Side-chain changes in a minibinder against the UPF0201 protein DRN54_00235

The target was DRN54_00235, a UPF0201 family protein from the TACK group of archaea. Its site combined a helical face bearing hydrophobic and basic side chains with a neighbouring strand and loop.

Target sequence: MFSPRRVSSRTLSEEKLLVRVEAEVYPTEDPEKVLEAVRKIFPKIGLRVKWIDSSALVEGSGEGLEVLENLKRLLRERRIRAAARRILKSLIRENVLVFYLNKQAAYVGKASFTEPFVESPLPPIRVDVRAANLEEVVRWLTE

Starting 71-residue minibinder: GMSSAELYEFLERAADVLDENPDDEEFEALFIQLVQAIQRGDRKKIEEIMRKFRELIKRHPEKYKELQFLQ

Computed backbone of the complex, before any changes:
């Protein structure tokens, strides 16, 4: 039943939803503060600091809509749901949706979209969402 | 060029325009292209798309009155 080729008419609650978050930690940043910033957006994802030589990465994964509930709340608080819906829909590639959140905004508990490669003095929070029906996930996230 | 904050502020207002004009295929195509160009960091393409937005807005000033600040 949960074959990637056949998932089309199932209710949202019956579909696997996998979420991975990552935030690079620059040498000038405090890894625990980066972790706290990510936790403010994704409090239901278990996060850890992974060390690679002198570099650090905050990372975590979770399943199900509950791990996105706080992001949904933050999008509603900011009156950006219409933009978020259209932005996220434009970024869906098959069963994969990748988007980036501004880390500086996350420090103050706000969700703000940003670019993956430029303009921020700090690397962004990368969010990778995988599901059979990402259109329905995005609709739910931005309603 | 426009900063990330300015681009996303524009996208917010443009989304409202699309909600009011759901059949505007030309505007929607530019919106999608802009989002995708931003995602891949294509600065030359971002500038090209913004120029096209400004021209489209100029051609139909009443339809895009919420976006006149871009002029």
């Amino acid at each position: 039943m949960f074959s990637p080729r056949r998932v089309s008419s199932r209710t949202l609650s019956e579909e696997k939803l996998l979420v991975r978050v990552e935030a690079e930690v620059y040498p000038t940043e405090d890894p625990e503060k980066v972790l706290e910033a990510v936790r403010k957006i994704f409090p239901k994802i278990g996060l850890r600091v992974k060390w690679i030589d002198s570099s650090a990465l905050v990372e975590g994964s979770g399943e199900g809509l509950e791990v996105l509930e706080n992001l949904k709340r933050l999008l509603r608080e900011r009156r950006i749901r219409a933009a978020a819906r259209r932005i996220l829909k434009s970024l869906i590639r098959e069963n994969v949706l990748v988007f980036y959140l501004n880390k500086q905004a996350a420090y103050v508990g706000k969700a703000s979209f940003t670019e993956p490669f430029v303009e921020s003095p700090l690397p962004p929070i990368r969010v990778d969402v995988r599901a059979a029906n990402l259109e329905e996930v995005v609709r739910w996230l931005t309603e | 060029g426009m900063s990330s904050a300015e681009l996303y502020e524009f996208l917010e207002r443009a989304a409202d325009v699309l909600d009011e004009n759901p059949d505007d295929e030309e505007f929607e195509a530019l919106f999608i292209q802009l989002v995708q160009a931003i995602q891949r960091g294509d600065r030359k393409k971002i500038e090209e798309i913004m120029r096209k937005f400004r021209e489209l807005i100029k051609r139909h000033p009443e339809k895009y009155k919420e976006l006149q600040f871009l002029q």

In the starting model, binder helices 1 and 2 lay against target Ala83, Arg86, Ile87, Ser90 and Leu91. The binder also reached the target's strand at Val98 and its loop from Phe113 to Glu115. All structures and binding outcomes here were computed, and none was measured. Each candidate was made from, and compared with, the best design up to that point, called the parent sequence.

Candidate 1. Asp19Glu gave a much looser predicted binder than the parent sequence. Binder Asp19, on helix 1, had formed a salt bridge with target Arg86, and the variant could not be placed reliably on the target. Glutamate kept the charge but added a methylene, which suggested that this pairing depended on reach and geometry as well as charge.

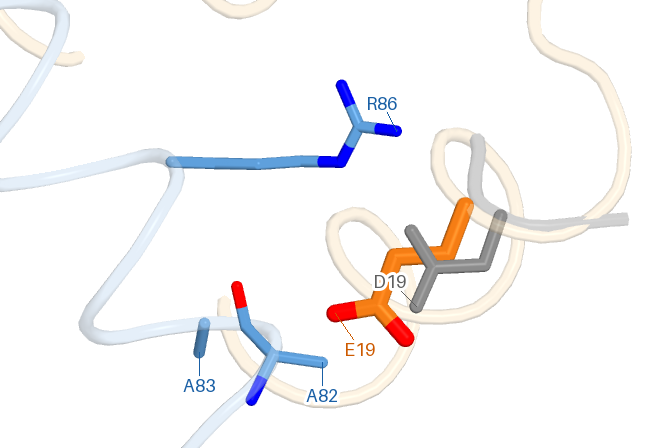
Asp19Glu laid onto the parent's pose near target Ala82, Ala83 and Arg86, with the old side chain gray, the new one orange and target residues blue. Throughout, dashed lines are the polar contacts of just the one model drawn; the text follows the consensus of the predictions, so the two can differ.

Candidate 2. Carrying Glu12Phe+Asp19Phe, the binder was predicted to attach far less firmly. On helix 1, Glu12 had rested against target Ala83 and Asp19 had paired with target Arg86. No trustworthy complex emerged. Losing the salt bridge and having to accommodate bulky rings were both plausible costs, but their effects could not be separated.

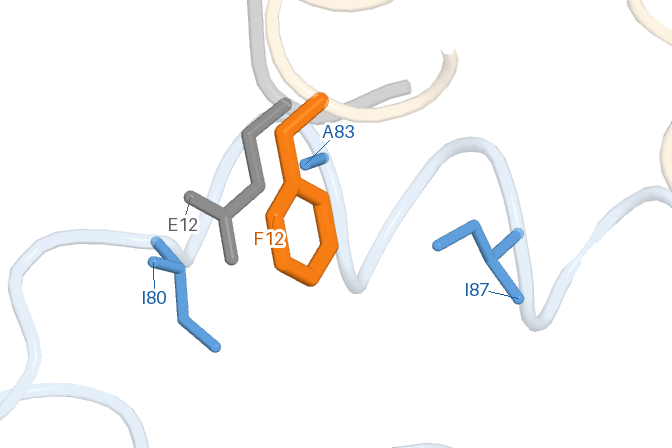
Glu12Phe with target Ile80, Ala83 and Ile87.

Candidate 3. Tyr8Asp+Ile38Val sharply weakened predicted affinity. Binder Tyr8, on helix 1, had nestled against target Ile87, Phe113 and Thr114 and hydrogen-bonded to the Thr114 backbone, while Ile38 on binder helix 2 had touched target Glu115. The variant's position was uncertain. A short, charged aspartate probably suited the ring's largely nonpolar surroundings poorly, although the smaller valine may also have contributed.

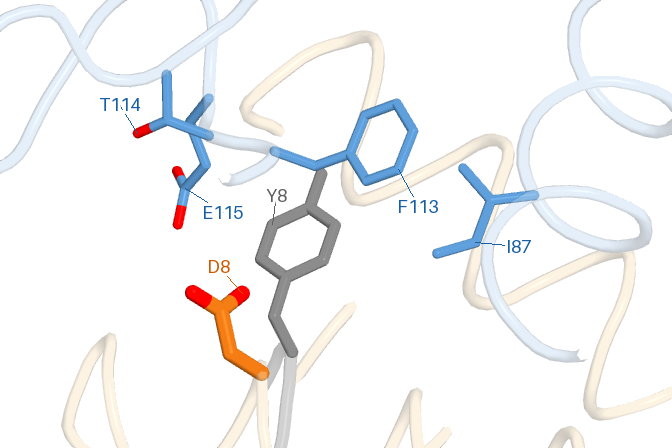
Tyr8Asp laid onto the parent's pose, with target Ile87, Phe113, Thr114 and Glu115.

Candidate 4. The changes were Leu11Phe+Arg40Ala, and the computed outcome was a steep decline in binding. Binder Leu11, on helix 1, had only grazed target Ala83 and Ile87, and binder Arg40, on helix 2, had just brushed target Phe117. With no dependable model of the new complex, these marginal contacts did not explain so large a loss.

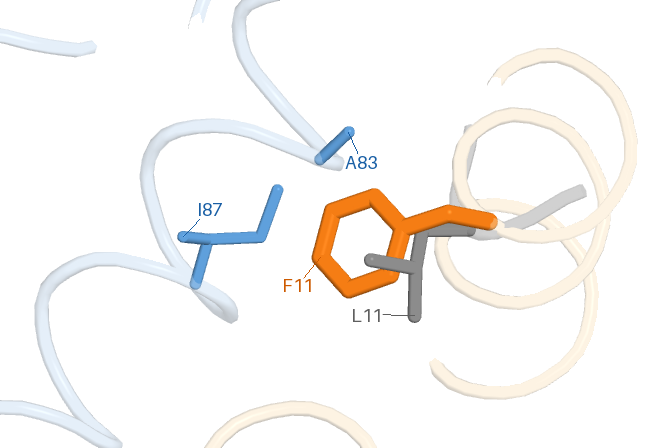
Leu11Phe overlaid on the parent's pose beside target Ala83 and Ile87.

Candidate 5. The Ser4Leu+Arg43Lys mutant was expected to bind much less avidly than the parent sequence. Both binder positions had met target Glu115, Ser4 by packing from helix 1 and Arg43 through a salt bridge from helix 3. No convincing bound arrangement was found. Leucine may have crowded the loop, or lysine may have lacked the reach and hydrogen-bonding geometry of arginine.

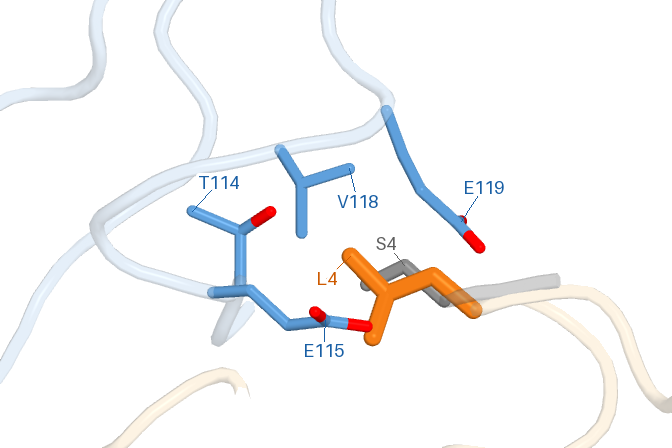
Ser4Leu laid onto the parent's pose, with target Thr114, Glu115, Val118 and Glu119.

Candidate 6. By the model's reckoning, Glu12Thr made a stronger binder than the parent sequence. Binder Thr12 lay against target Ala83 just as the glutamate had, so the contacts offered no clear explanation. A compact, uncharged side chain may have been easier to seat beside that methyl group. This variant became the parent sequence.

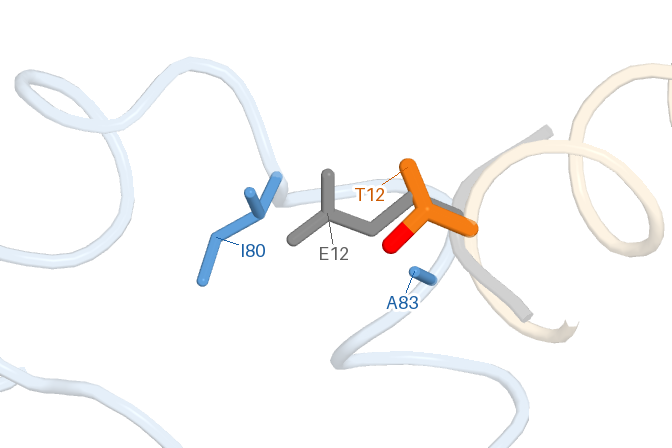
Glu12Thr beside target Ile80 and Ala83.

Candidate 7. Ser4Arg+Thr12Glu came out far looser in the prediction than the parent sequence. The changes replaced the binder's small serine beside target Glu115 and undid the threonine beside target Ala83, leaving no reliable placement. Since this amounted to the starting design with Arg4 alone, the long side chain seemed a poor fit there, despite the opposite charge nearby.

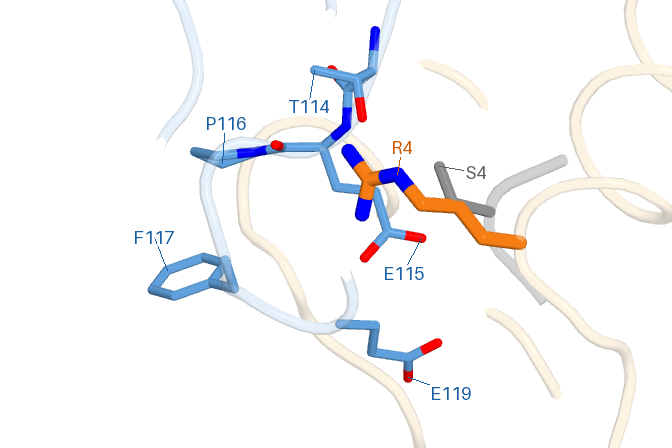
Ser4Arg overlaid on the parent's pose, with target Thr114, Glu115, Pro116, Phe117 and Glu119.

Candidate 8. With Gln36His, the binder was expected to hold the target less firmly. Histidine preserved the hydrogen bond from this helix 2 position to the backbone of target Ser90, but neighbouring binder Val35 lost its packing against that serine. The stiffer ring may have kept the bond at some cost to the local fit.

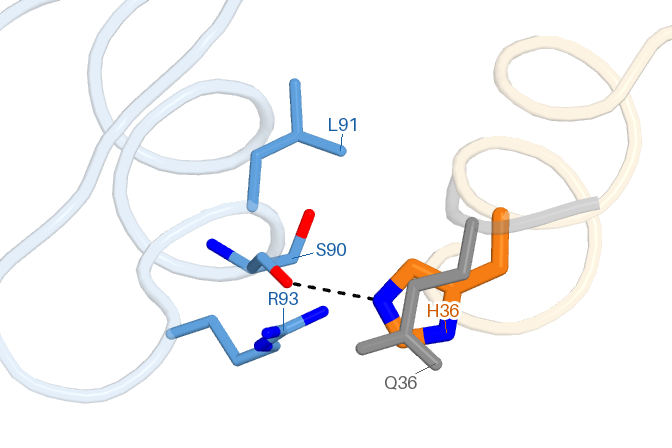
Gln36His with target Ser90, Leu91 and Arg93.

Candidate 9. Gln39Met greatly reduced modelled affinity. In the parent sequence, Gln39 on helix 2 had leaned on target Leu91 and Tyr100 and hydrogen-bonded to the backbone of target Val98. The variant had no well-defined binding position. Methionine offered similar bulk without the amide, so the bond to the strand was probably an important anchor.

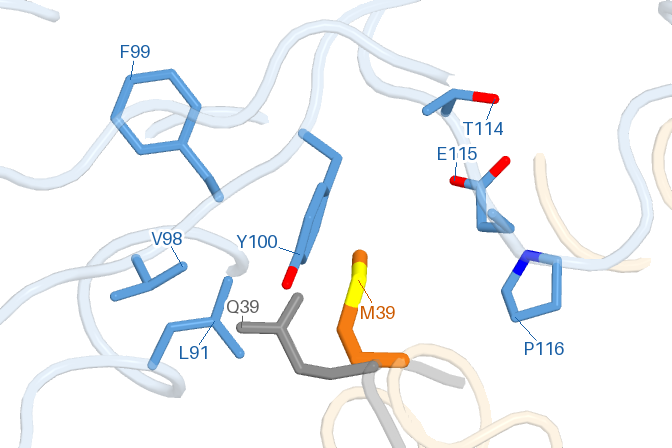
Gln39Met among target residues including Leu91, Val98, Phe99 and Tyr100.

Candidate 10. The binder received Thr12Glu+Ile38Leu, and the predicted result was an improvement in binding. Binder Glu12 now formed a salt bridge with target Arg78 and touched Ile80 as well as Ala83, while binder Leu38 kept the contact with target Glu115. Binder Tyr8 gained packing with target Glu115, and binder Ala15 with target Ala82. Binder Ser4, Leu11 and Val35 lost packing with target Glu115, Ile87 and Ser90, respectively. Because Glu12 was the original residue, only Leu38 distinguished this design from the start. Leucine's different branching may have let the helices settle so that the glutamate reached its partner. This became the parent sequence.

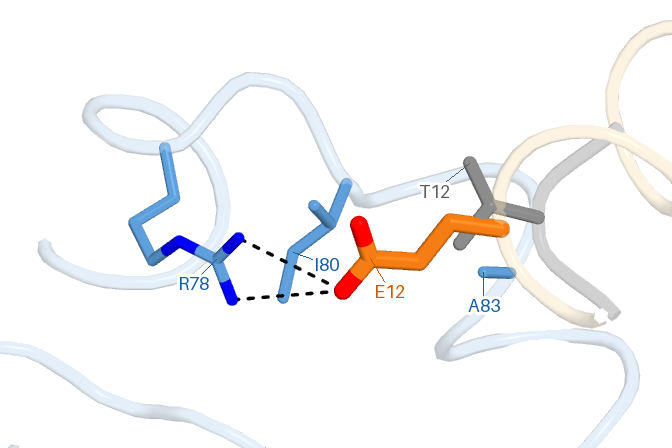
Thr12Glu with target Arg78, Ile80 and Ala83.

Candidate 11. The Leu18Ala+Val35Pro mutant was predicted to bind far less avidly. Binder Ala18 still touched target Arg86, and binder Pro35 still met target Ile87 and Leu91. Target Ile87 gained contact with binder Leu11 but lost binder Phe31, and the parent's hydrogen bond from binder Ser4 to target Thr114 disappeared. Proline, lacking a backbone NH, may have distorted helix 2, while alanine may have thinned the packing from helix 1.

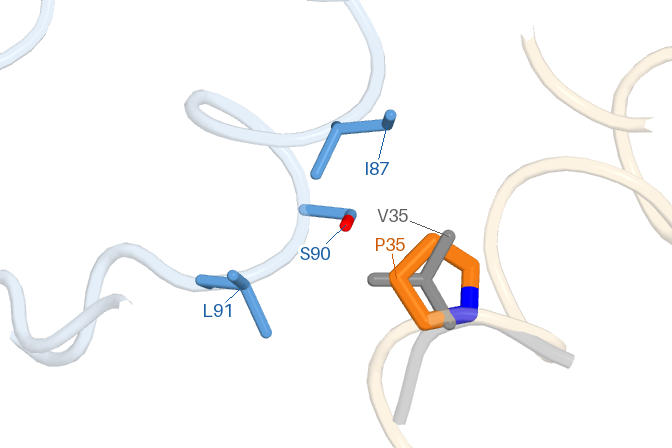
Val35Pro against target Ile87, Ser90 and Leu91.

Candidate 12. The model rated Ala15Glu+Asp16Gln a much weaker binder than the parent sequence. On binder helix 1, Ala15 had sat against target Ala82 and Ala83, and Asp16 had skimmed Ala82. Glu15 instead formed salt bridges with target Arg78 and Lys110, while Gln16 made no lasting contact. The binder shifted: its Ile32 met target Arg86, but its Tyr8 left target Ile87 and Phe113, and its Ser4 lost the bond to target Thr114. The new charge pairs apparently did not make up for the disturbed packing.

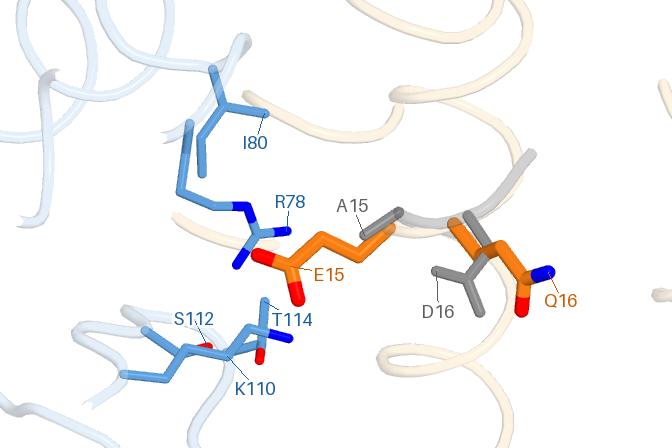
Ala15Glu+Asp16Gln, with the old binder laid onto the new pose near target Arg78, Ile80, Lys110, Ser112 and Thr114.

Candidate 13. For Asp16Met+Phe31Lys, the prediction was a far looser binder. Binder Asp16 had been peripheral, whereas Phe31 on helix 2 had pressed against target Arg86 and Ile87. No credible complex was obtained. Trading an aromatic surface for a positive charge beside arginine was a likely problem, though the methionine's share was unknown.

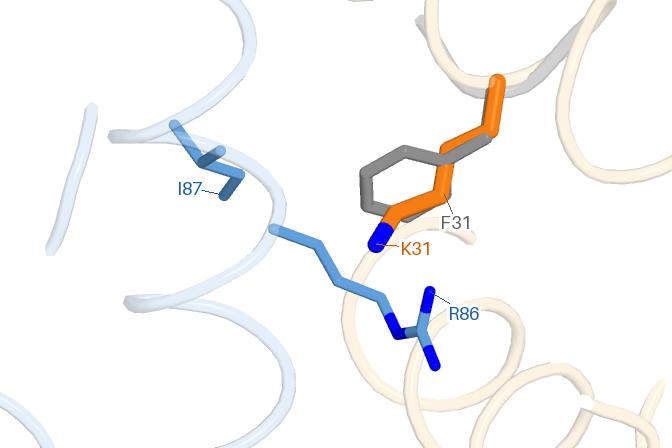
Phe31Lys laid onto the parent's pose beside target Arg86 and Ile87.

Candidate 14. Bearing Leu38Asn, the binder was computed to attach much less firmly. Binder Leu38 had packed against target Glu115, and the asparagine variant could not be positioned with confidence. Although its partner was charged, this position seemed to need nonpolar bulk, perhaps to cover the glutamate's methylene groups or to support the binder's own helices.

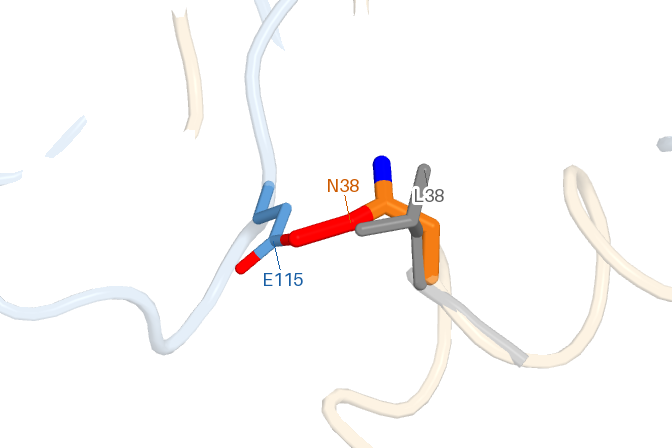
Leu38Asn beside target Glu115.

Candidate 15. Tyr8Met+Leu38Ile lowered predicted affinity by a wide margin. Binder Met8 retained packing with target Phe113 and Thr114 but lost Ile87, Glu115 and the backbone hydrogen bond. Binder Ile38 still touched target Glu115, and binder Ser4 exchanged its bond to target Thr114 for packing against Glu115. Flexible methionine probably spanned the target's helix and loop less well than a ring, but giving up Leu38 may have cost something too.

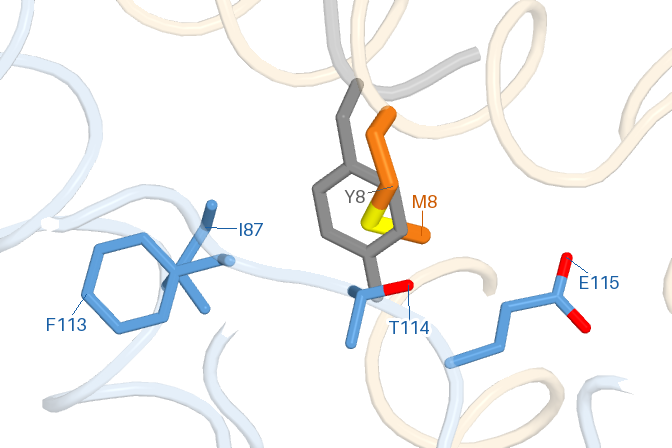
Tyr8Met with target Ile87, Phe113, Thr114 and Glu115.

Candidate 16. Ala15Tyr+Asp16Ala was introduced, and modelled binding fell steeply. Binder Ala15 had fitted against target Ala82 and Ala83, with binder Asp16 at the fringe, and the variant's binding position was left unresolved. Tyrosine may have been too large for that close approach. This agreed with candidate 12, although both candidates also changed position 16.

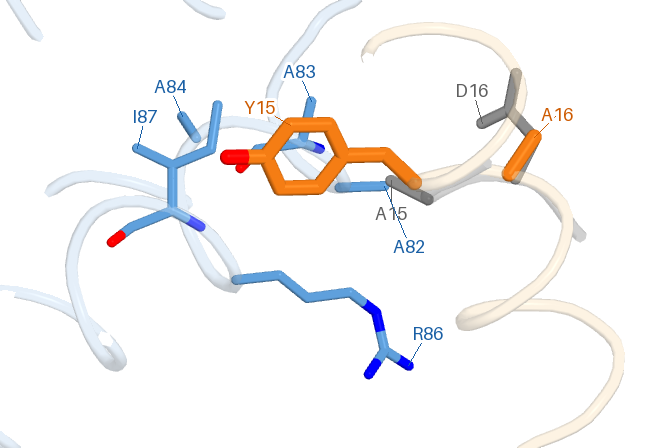
Ala15Tyr+Asp16Ala overlaid on the parent's pose, with target Ala82, Ala83, Ala84, Arg86 and Ile87.

Candidate 17. The Glu12Asn+Phe31Leu mutant was expected to bind much less avidly than the parent sequence. Binder Glu12 had engaged target Arg78, Ile80 and Ala83, and binder Phe31 had covered target Arg86 and Ile87. No reliable arrangement emerged. Asparagine could not supply the salt bridge, but uncharged threonine had served there earlier, so losing the ring at position 31 may also have mattered.

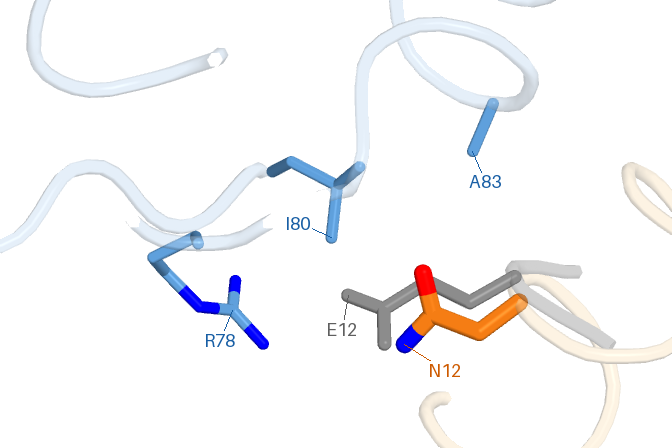
Glu12Asn laid onto the parent's pose near target Arg78, Ile80 and Ala83.

Candidate 18. By the model's estimate, Tyr8Phe was a stronger binder than the parent sequence. Binder Phe8 kept the ring's packing with target Ile87, Phe113, Thr114 and Glu115 while giving up the hydrogen bond to the Thr114 backbone. Binder Ser4 also lost its bond to Thr114 but regained packing with target Glu115, and binder Arg43 recovered its salt bridge to that glutamate. The hydroxyl's bond may not have repaid the cost of shedding water, or its removal may have let the loop fit better. The change was kept.

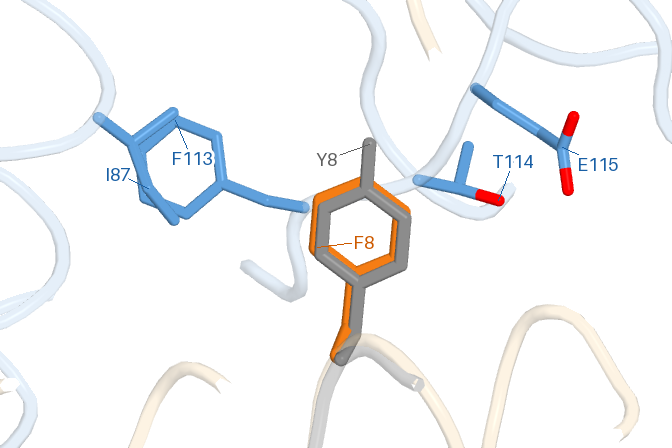
Tyr8Phe with target Ile87, Phe113, Thr114 and Glu115.

The best design overall was candidate 18, which differed from the start by Tyr8Phe+Ile38Leu. It was predicted to bind far better than the starting design, and its interface was modelled with confidence.

Final sequence: GMSSAELFEFLERAADVLDENPDDEEFEALFIQLVQALQRGDRKKIEEIMRKFRELIKRHPEKYKELQFLQ

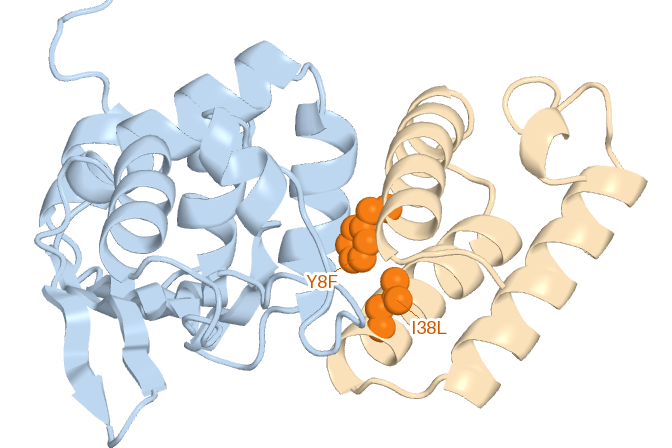
The whole final complex, with the target pale blue, the binder pale orange and the Tyr8Phe and Ile38Leu side chains as orange spheres.

For this target, the predictions favored a nonpolar centre, with binder Phe8 spanning target Ile87 and the loop, Phe31 against target Arg86 and Ile87, and Val35 against target Ile87 and Leu91. Phenylalanine did better than tyrosine at binder position 8, and leucine did better than isoleucine or asparagine at 38. Small residues appeared to suit binder positions 4 and 15.

Around that centre, they favored well-placed polar groups: binder Asp19 and Glu28 (never varied) paired with target Arg86, binder Arg43 paired with target Glu115, and binder Gln36 and Gln39 bonded to the target backbone. Binder position 12 depended on context, with threonine preferred alongside Ile38 and glutamate reaching target Arg78 alongside Leu38. On the binder, the predictions argued against lengthening Asp19, replacing either glutamine or making position 38 polar. Less certainly, because those changes came in pairs, they also disfavored bulk at 4, 11 or 15, proline at 35, and removing the ring at 8 or 31.